Design review of a minibinder for the autoproteolytic subunit of DNA polymerase V

A methionine stands near the C-terminus of this target, just past a strand rich in valine and isoleucine. The target is the autoproteolytic subunit of the error-prone translesion DNA polymerase V from Bacteroidota, or possibly one domain of it. All structures and outcomes here are computed predictions, not laboratory measurements.

Target sequence: MEEALKRRVLDIALPFVNTSIPAGFPTPALDYQEEEIDLSRILQPNPNSSFIIKVKGDSMTDANIPDGCMAVVDRSIRPGTGDIIVAALNGEYTVKRLVKAGRSWVLHPENAFYKPIVITEDCDFQVWGVVTAVIVDMRK

Starting binder sequence: GYLRVYLYELEKGDSKITLPVLMWFDKNGNPDKGYAHIYAYDDEKIAKKIYKKAKKMTPEEILEFFKELAKEQ

The predicted pose of the binder on its target:
């Protein structure tokens, strides 16, 4: 049983964004010294349009997206209601669930201590991509 | 849809990264377009223990179990 599961080792290779970037850009996972991780077969991401960012903050913990984890983001996916997205909002990058509420789009946190944000025409809002996987560092 | 737990290993140089992976499937048994949760351990014994526990749980229990484990960082 256990050995059969080990033979499902998958070569997962996605580019890490390996640059030191100020607030508003994806931050590479320098702590891991990670080479490529090939998640394509498990998660069916598009490797030509996918990148990894580090999640900062606790607004998504109820979706099992904790502070400090890595999110795999696919720029080629058109975001829809229910998707978790990475977006720039008024000069700051954020990770939220995108929800259609009537005629309005809402950025919904997955933590009751945070308020939803209604996207209006006055917002400077740009979607970077849809989160397709979350990698949580469980080393202790 | 339904949730499955997998145990994957990735070798990098002299190290292994062991990945319990939570993946959603639709009613037809195809991987769901949602998002997967990948939990990275650097100790295979720990990762296998977590995997064996999670396999016995319901989907709701699995999600809460990993949520609590992640808080212990």
């Amino acid at each position: 049983m256990e050995e059969a599961l080990k033979r499902r080792v998958l070569d997962i290779a996605l580019p890490f964004v390996n640059t030191s970037i100020p607030a508003g850009f994806p931050t590479p996972a320098l702590d891991y010294q990670e080479e490529e991780i090939d998640l394509s077969r498990i998660l069916q991401p598009n490797p030509n349009s996918s990148f990894i960012i580090k999640v900062k903050g606790d607004s998504m913990t109820d979706a099992n997206i904790p502070d400090g984890c890595m999110a795999v983001v696919d720029r080629s996916i058109r975001p829809g209601t229910g998707d978790i997205i990475v977006a720039a909002l008024n000069g700051e990058y954020t990770v939220k669930r995108l929800v259609k509420a009537g005629r309005s789009w809402v950025l919904h946190p997955e933590n009751a201590f945070y308020k939803p944000i209604v996207i209006t025409e006055d917002c400077d809002f740009q979607v970077w991509g849809v989160v397709t996987a979350v990698i949580v560092d469980m080393r202790k | 849809g339904y949730l499955r737990v997998y145990l994957y290993e990735l070798e990098k140089g002299d190290s292994k990264i062991t990945l319990p992976v939570l993946m959603w499937f639709d009613k037809n048994g195809n991987p769901d377009k949602g998002y997967a949760h990948i939990y990275a351990y650097d100790d295979e014994k720990i990762a296998k223990k977590i995997y064996k526990k999670a396999k016995k749980m319901t989907p709701e229990e699995i999600l809460e179990f990993f949520k609590e484990l992640a808080k212990e960082q």

The 73-residue starting binder has no reliable pose on the target and serves as the first lead. Each mutant is made from the current lead and compared with it. Replacements always refer to the binder.

Mutant 1. L10G + A40D is predicted to bind worse. Glycine removes a hydrophobic side chain from the binder's first strand, and aspartate adds charge to its third. Neither design docks convincingly, so contacts cannot explain the difference.

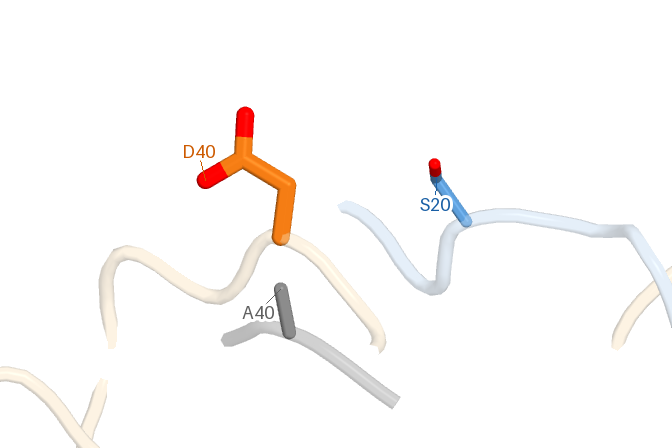
A40D near target Ser20, with the old binder laid onto the new pose; close-ups show old side chains in gray, new ones in orange and target residues in blue. In every panel, a dashed line is a polar contact in that particular model; the text follows the consensus of the predictions, so the two can differ.

Mutant 2. With M23F + A36I, predicted binding is reduced. Both replacements add hydrophobic bulk, to the second and third strands respectively, but no dependable interface emerges.

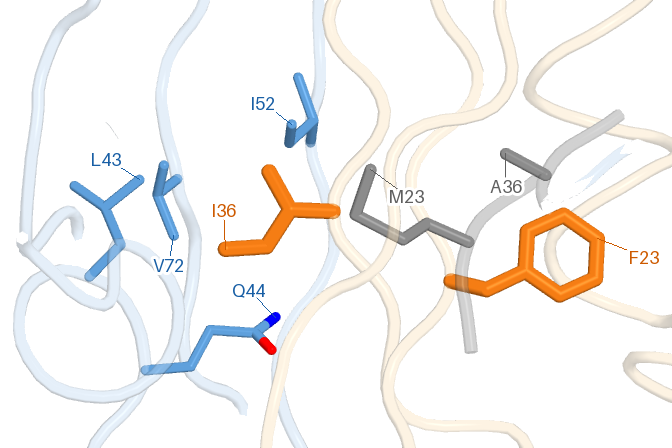
M23F and A36I with target Leu43, Gln44, Ile52 and Val72, the old binder laid onto the new pose.

Mutant 3. H37R + I38H is predicted to be harmful. The third strand gains a positive charge and trades a strand-favoring isoleucine for polar histidine. The pose remains uncertain, as does the cause.

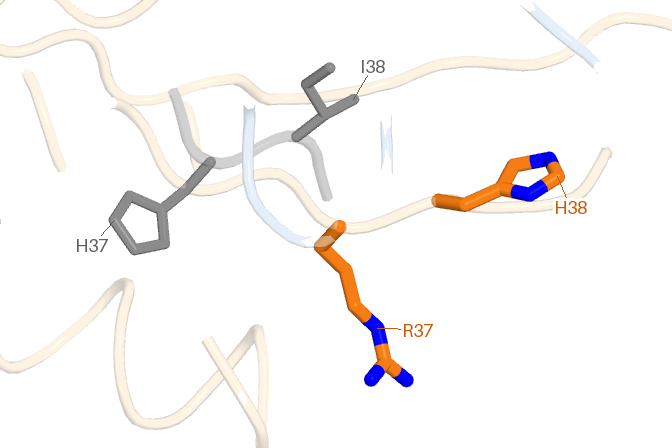
H37R and I38H, the old binder laid onto the new pose, with no target residue close enough to draw.

Mutant 4. G13D + A36I is expected to reduce affinity. A flexible loop glycine becomes acidic, and position 36 is enlarged again. Without a credible pose, neither replacement can be singled out.

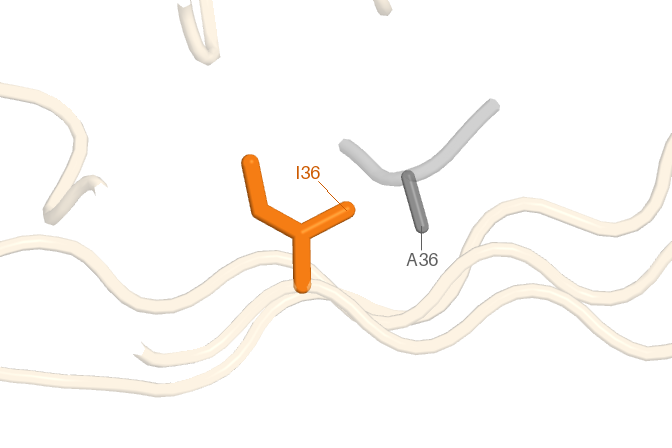
A36I, the old binder laid onto the new pose, with no target residue within drawing range.

Mutant 5. Y8D + Y39A is predicted to bind worse. The first and third strands each lose an aromatic ring, though there are no trustworthy contacts to compare. The starting design remains the current lead.

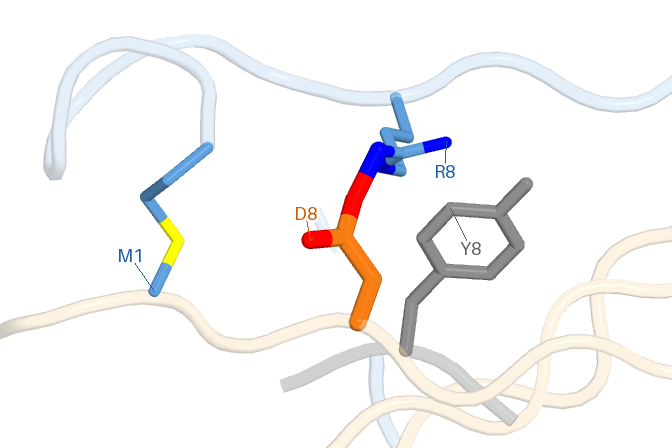
Y8D beside target Met1 and Arg8, the old binder laid onto the new pose.

Mutant 6. With Y35P + K55R, predicted binding is greatly improved. A well-defined pose appears, with binder Pro35, in the loop before the third strand, nestled against target Ile84, Val131, Thr132, Ala133 and Val134. Binder Arg55, in the first helix, makes no lasting contact. Proline's compact, rigid ring plausibly suits this mostly nonpolar patch and positions the following strand to pair with the target's, although it is not tested alone. This mutant becomes the current lead.

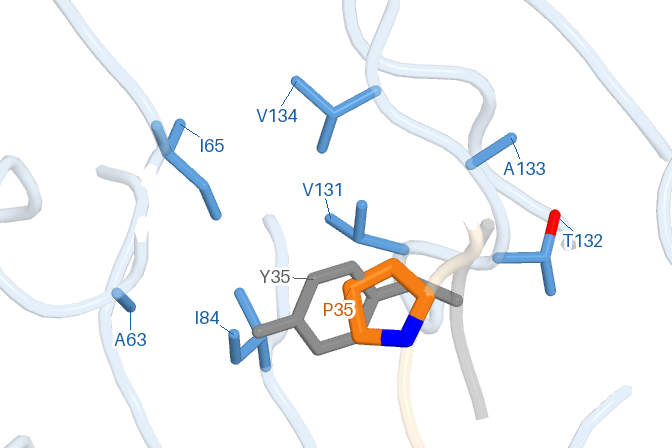
Y35P among target Ala63, Ile65, Ile84 and Val131 through Val134.

Mutant 7. Y8E + H37Y is predicted to bind far worse. In the current lead, binder Tyr8 rests on target Leu39, while binder His37 lies against target Asn64 and Val134 and hydrogen-bonds to the Asn64 backbone. The mutant has no reliable pose. Glutamate may be a poor neighbor for leucine, and tyrosine may be too long to reproduce the histidine's bond.

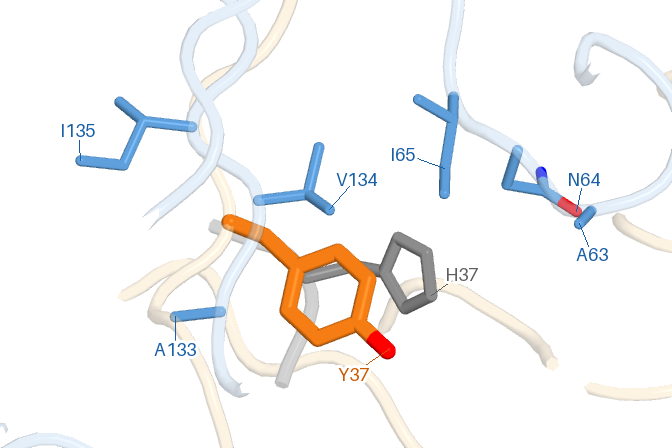
H37Y with target Ala63 through Ile65 and Ala133 through Ile135, the variant laid onto the earlier pose.

Mutant 8. A36F + L69F is expected to reduce affinity sharply. Binder Ala36 makes backbone hydrogen bonds with target Thr132 and Val134, whereas binder Leu69, in the second helix, only grazes target Met138. The mutant no longer docks convincingly. A large ring at position 36 could crowd the paired strands, though the helix replacement may contribute.

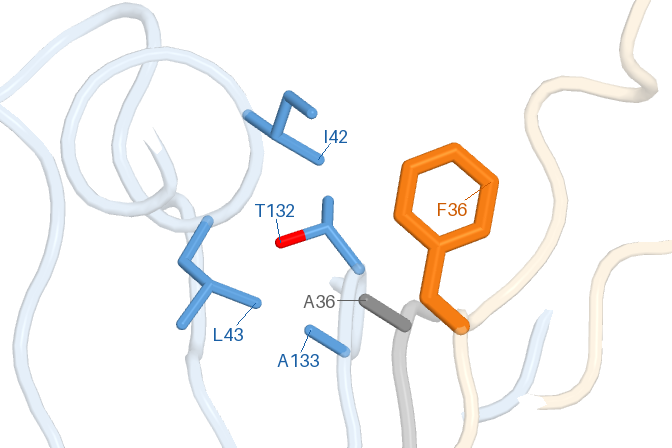
A36F beside target Ile42, Leu43, Thr132 and Ala133.

Mutant 9. Y2I + L10I is predicted to be helpful. Both positions lie in the first strand, and position 2 has no persistent target contact before or after. As the pose shifts, position 10 leaves target Lys6 and Leu10 for target Phe16. Isoleucine favors strands and suits an aromatic neighbor, either of which might help. Both replacements enter the current lead.

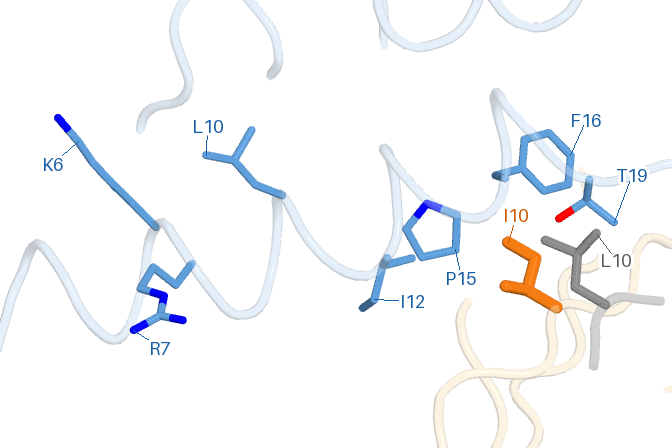
L10I with nearby target residues including Lys6, Leu10 and Phe16.

Mutant 10. Y6M + V21M leaves predicted binding essentially unchanged. Binder Tyr6, in the first strand, lies against target Tyr32 and Ile37, whereas methionine meets target Pro28 in a shifted pose. Position 21, in the second strand, stays free of the target, and binder Gln73 loses its hydrogen bond to the backbone of target Met138. The tyrosine's contacts appear replaceable, but the current lead stays.

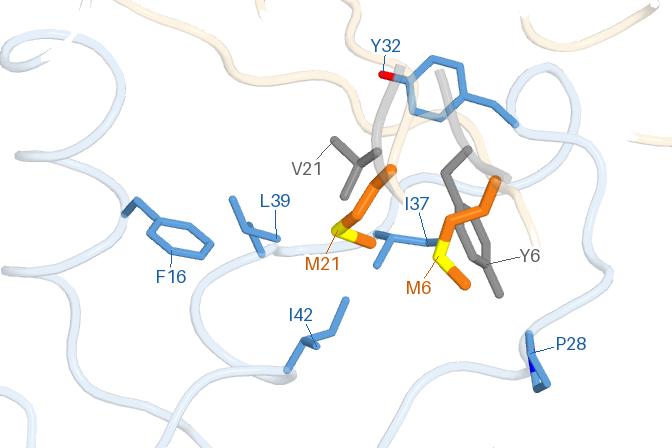
Y6M and V21M with target residues including Pro28, Tyr32 and Ile37.

Mutant 11. Y39H + F66S is predicted to be very harmful. Binder Tyr39, in the third strand, covers target Val136 and Met138, while binder Phe66, in the second helix, just brushes target Asn64. With smaller, more polar residues, the pose becomes unreliable. Histidine may cover the nonpolar pair poorly, and serine may weaken the binder's own core.

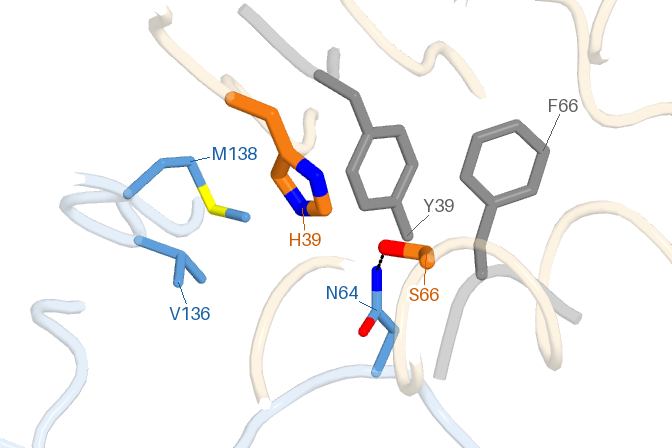
Y39H and F66S near target Asn64, Val136 and Met138.

Mutant 12. With R4Q + Q73L, predicted binding is reduced. Position 4, in the first strand, has no stable contact either way. The binder's terminal Gln73 touches target Met138 and hydrogen-bonds to the backbone of Asp137 and Met138. Leucine, lacking an amide, only packs against target Met138 and Lys140 in a shifted pose. The lost bonds may matter, although mutant 10 sheds the Met138 bond without a net predicted cost.

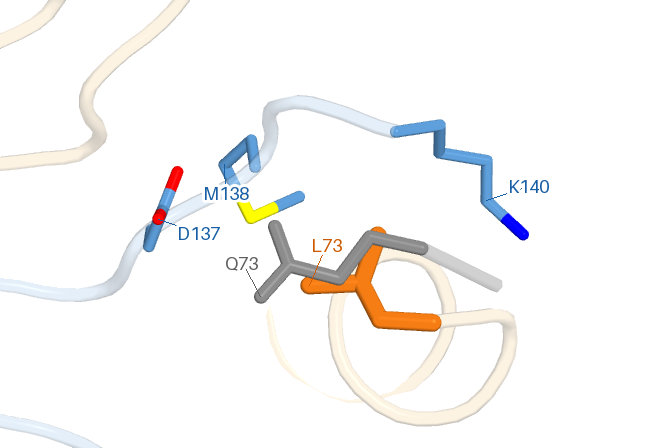
Q73L beside target Asp137, Met138 and Lys140.

Mutant 13. L7H + K67E is predicted to bind much worse. Binder Lys67, in the second helix, forms a salt bridge with target Asp62, and the mutant has no dependable pose. Glutamate would turn that attraction into repulsion, a likely cause. Binder Leu7 does not steadily touch the target, but histidine there could disturb the first strand's packing within the binder.

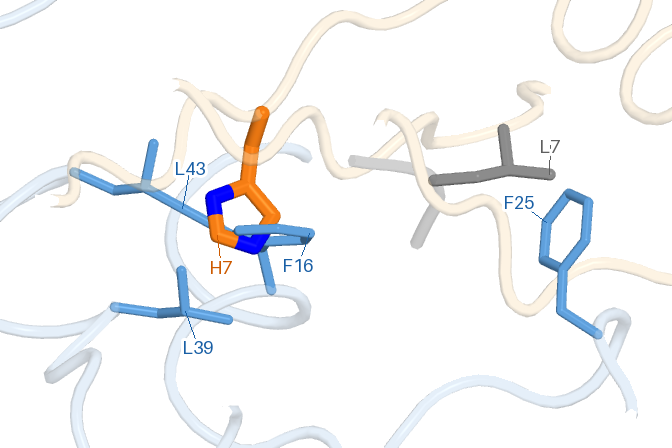
L7H with target Phe16, Phe25, Leu39 and Leu43, the variant laid onto the earlier pose.

Mutant 14. Y6Q + A70V is expected to enhance affinity. Binder Ala70, in the second helix, only skims target Pro66, Val136 and Met138, while the larger valine settles against Pro66 and Met138, probably filling spare room. Position 6 gives up target Tyr32 and Ile37 for a glancing contact with target Lys6. The pose also shifts, bringing binder Tyr8 and Met23 onto target Leu43 and binder Glu11 onto target Val9, so the predicted gain may have several sources. This mutant is now the current lead.

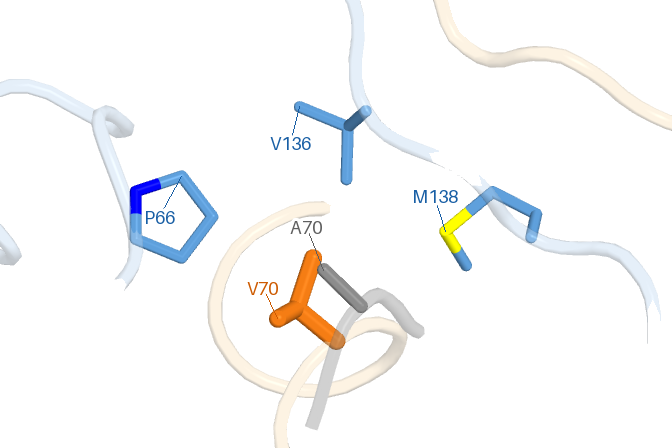
A70V next to target Pro66, Val136 and Met138.

Mutant 15. Y8F + Q73N is predicted to be harmless, with no clear gain. Binder Tyr8 lies against target Lys6, Ile42 and Leu43, whereas phenylalanine meets target Arg8 in a shifted pose. Binder Met23 loses target Leu43, and position 73 keeps touching target Met138. The tyrosine hydroxyl seems dispensable, but the contacts do not explain why the losses cost so little. The current lead is retained.

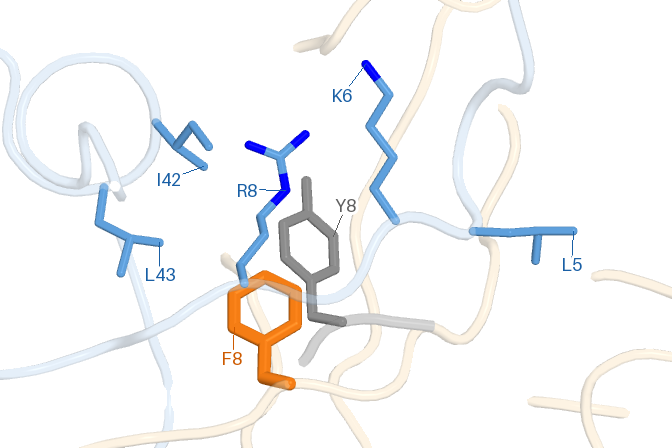
Y8F with target Leu5, Lys6, Arg8, Ile42 and Leu43.

Mutant 16. With K12F + Y41F, predicted binding is strongly reduced. Binder Lys12, in the first strand, rests against target Asp38, while phenylalanine finds no steady partner. Loop position 41 touches target Met138 with either ring. The pose shifts, pulling binder Tyr8 and Met23 off target Leu43. Binder Ile10, Pro35 and Leu69 gain contacts with target Leu10, Val134 and Met138 respectively, evidently without compensating.

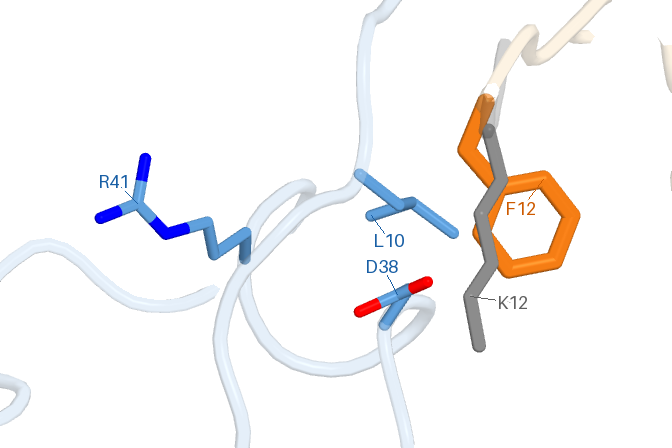
K12F near target Leu10, Asp38 and Arg41.

Mutant 17. I2Y + K12F is predicted to bind far worse. The restored binder Tyr2 makes no lasting contact, like the isoleucine it replaces. The pose shifts, and position 12 exchanges target Asp38 for target Ile12. K12F is shared with mutant 16, which suggests that lysine suits this acidic neighbor better, though the replacement is never tested alone.

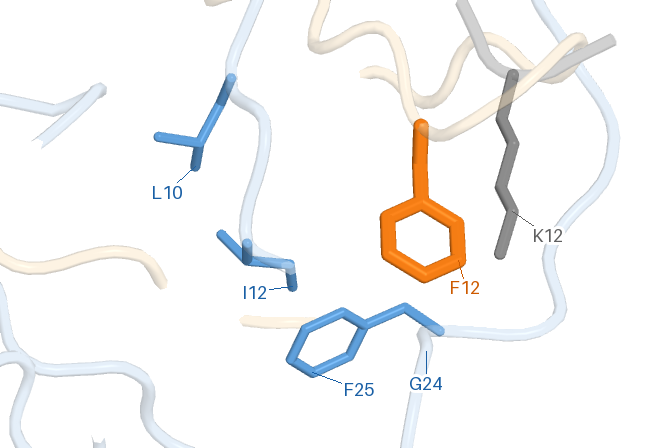
K12F with target Leu10, Ile12, Gly24 and Phe25, the old binder laid onto the new pose.

The best design overall is mutant 14, carrying Y2I + Y6Q + L10I + Y35P + K55R + A70V. It has a confidently modelled interface and is predicted to bind far better than the start.

Final binder sequence: GILRVQLYEIEKGDSKITLPVLMWFDKNGNPDKGPAHIYAYDDEKIAKKIYKKARKMTPEEILEFFKELVKEQ

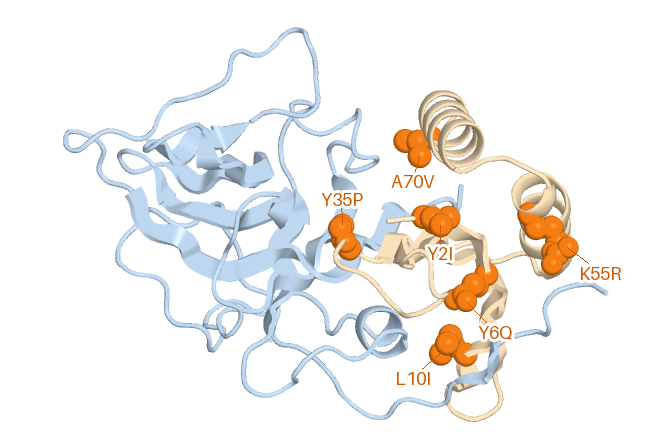
The final complex, with the target in pale blue, the binder in pale orange and side chains that differ from the start as orange spheres.

For this target, the predictions favor a binder strand paired with the C-terminal strand and the loop after it. Binder Ala36, Ile38 and Ala40 supply backbone hydrogen bonds along target Thr132, Val134, Val136, Met138 and Arg139. The favored pattern is proline at binder position 35, a small residue at 36, histidine at 37 toward target Asn64, and a hydrophobic side chain at 38 toward target Leu43 and Ile135.

Nonpolar cover is favored on both sides of this pairing. Binder Tyr39, Tyr41 and Val70 gather around target Met138, while an aromatic at binder position 8 is compatible with the other flank, where Tyr8, Val21 and Met23 meet target Leu43. Complementary charges complete the modelled interface: binder Lys67, Lys33 and Glu9 form salt bridges with target Asp62, Asp83 and Arg7 respectively, and binder Lys12 lies against target Asp38.

The predictions argue against bulk at binder position 36, acids at 8 or 67, tyrosine at 37, histidine at 39 and phenylalanine at 12. Each caution rests on paired replacements, so each remains an inference.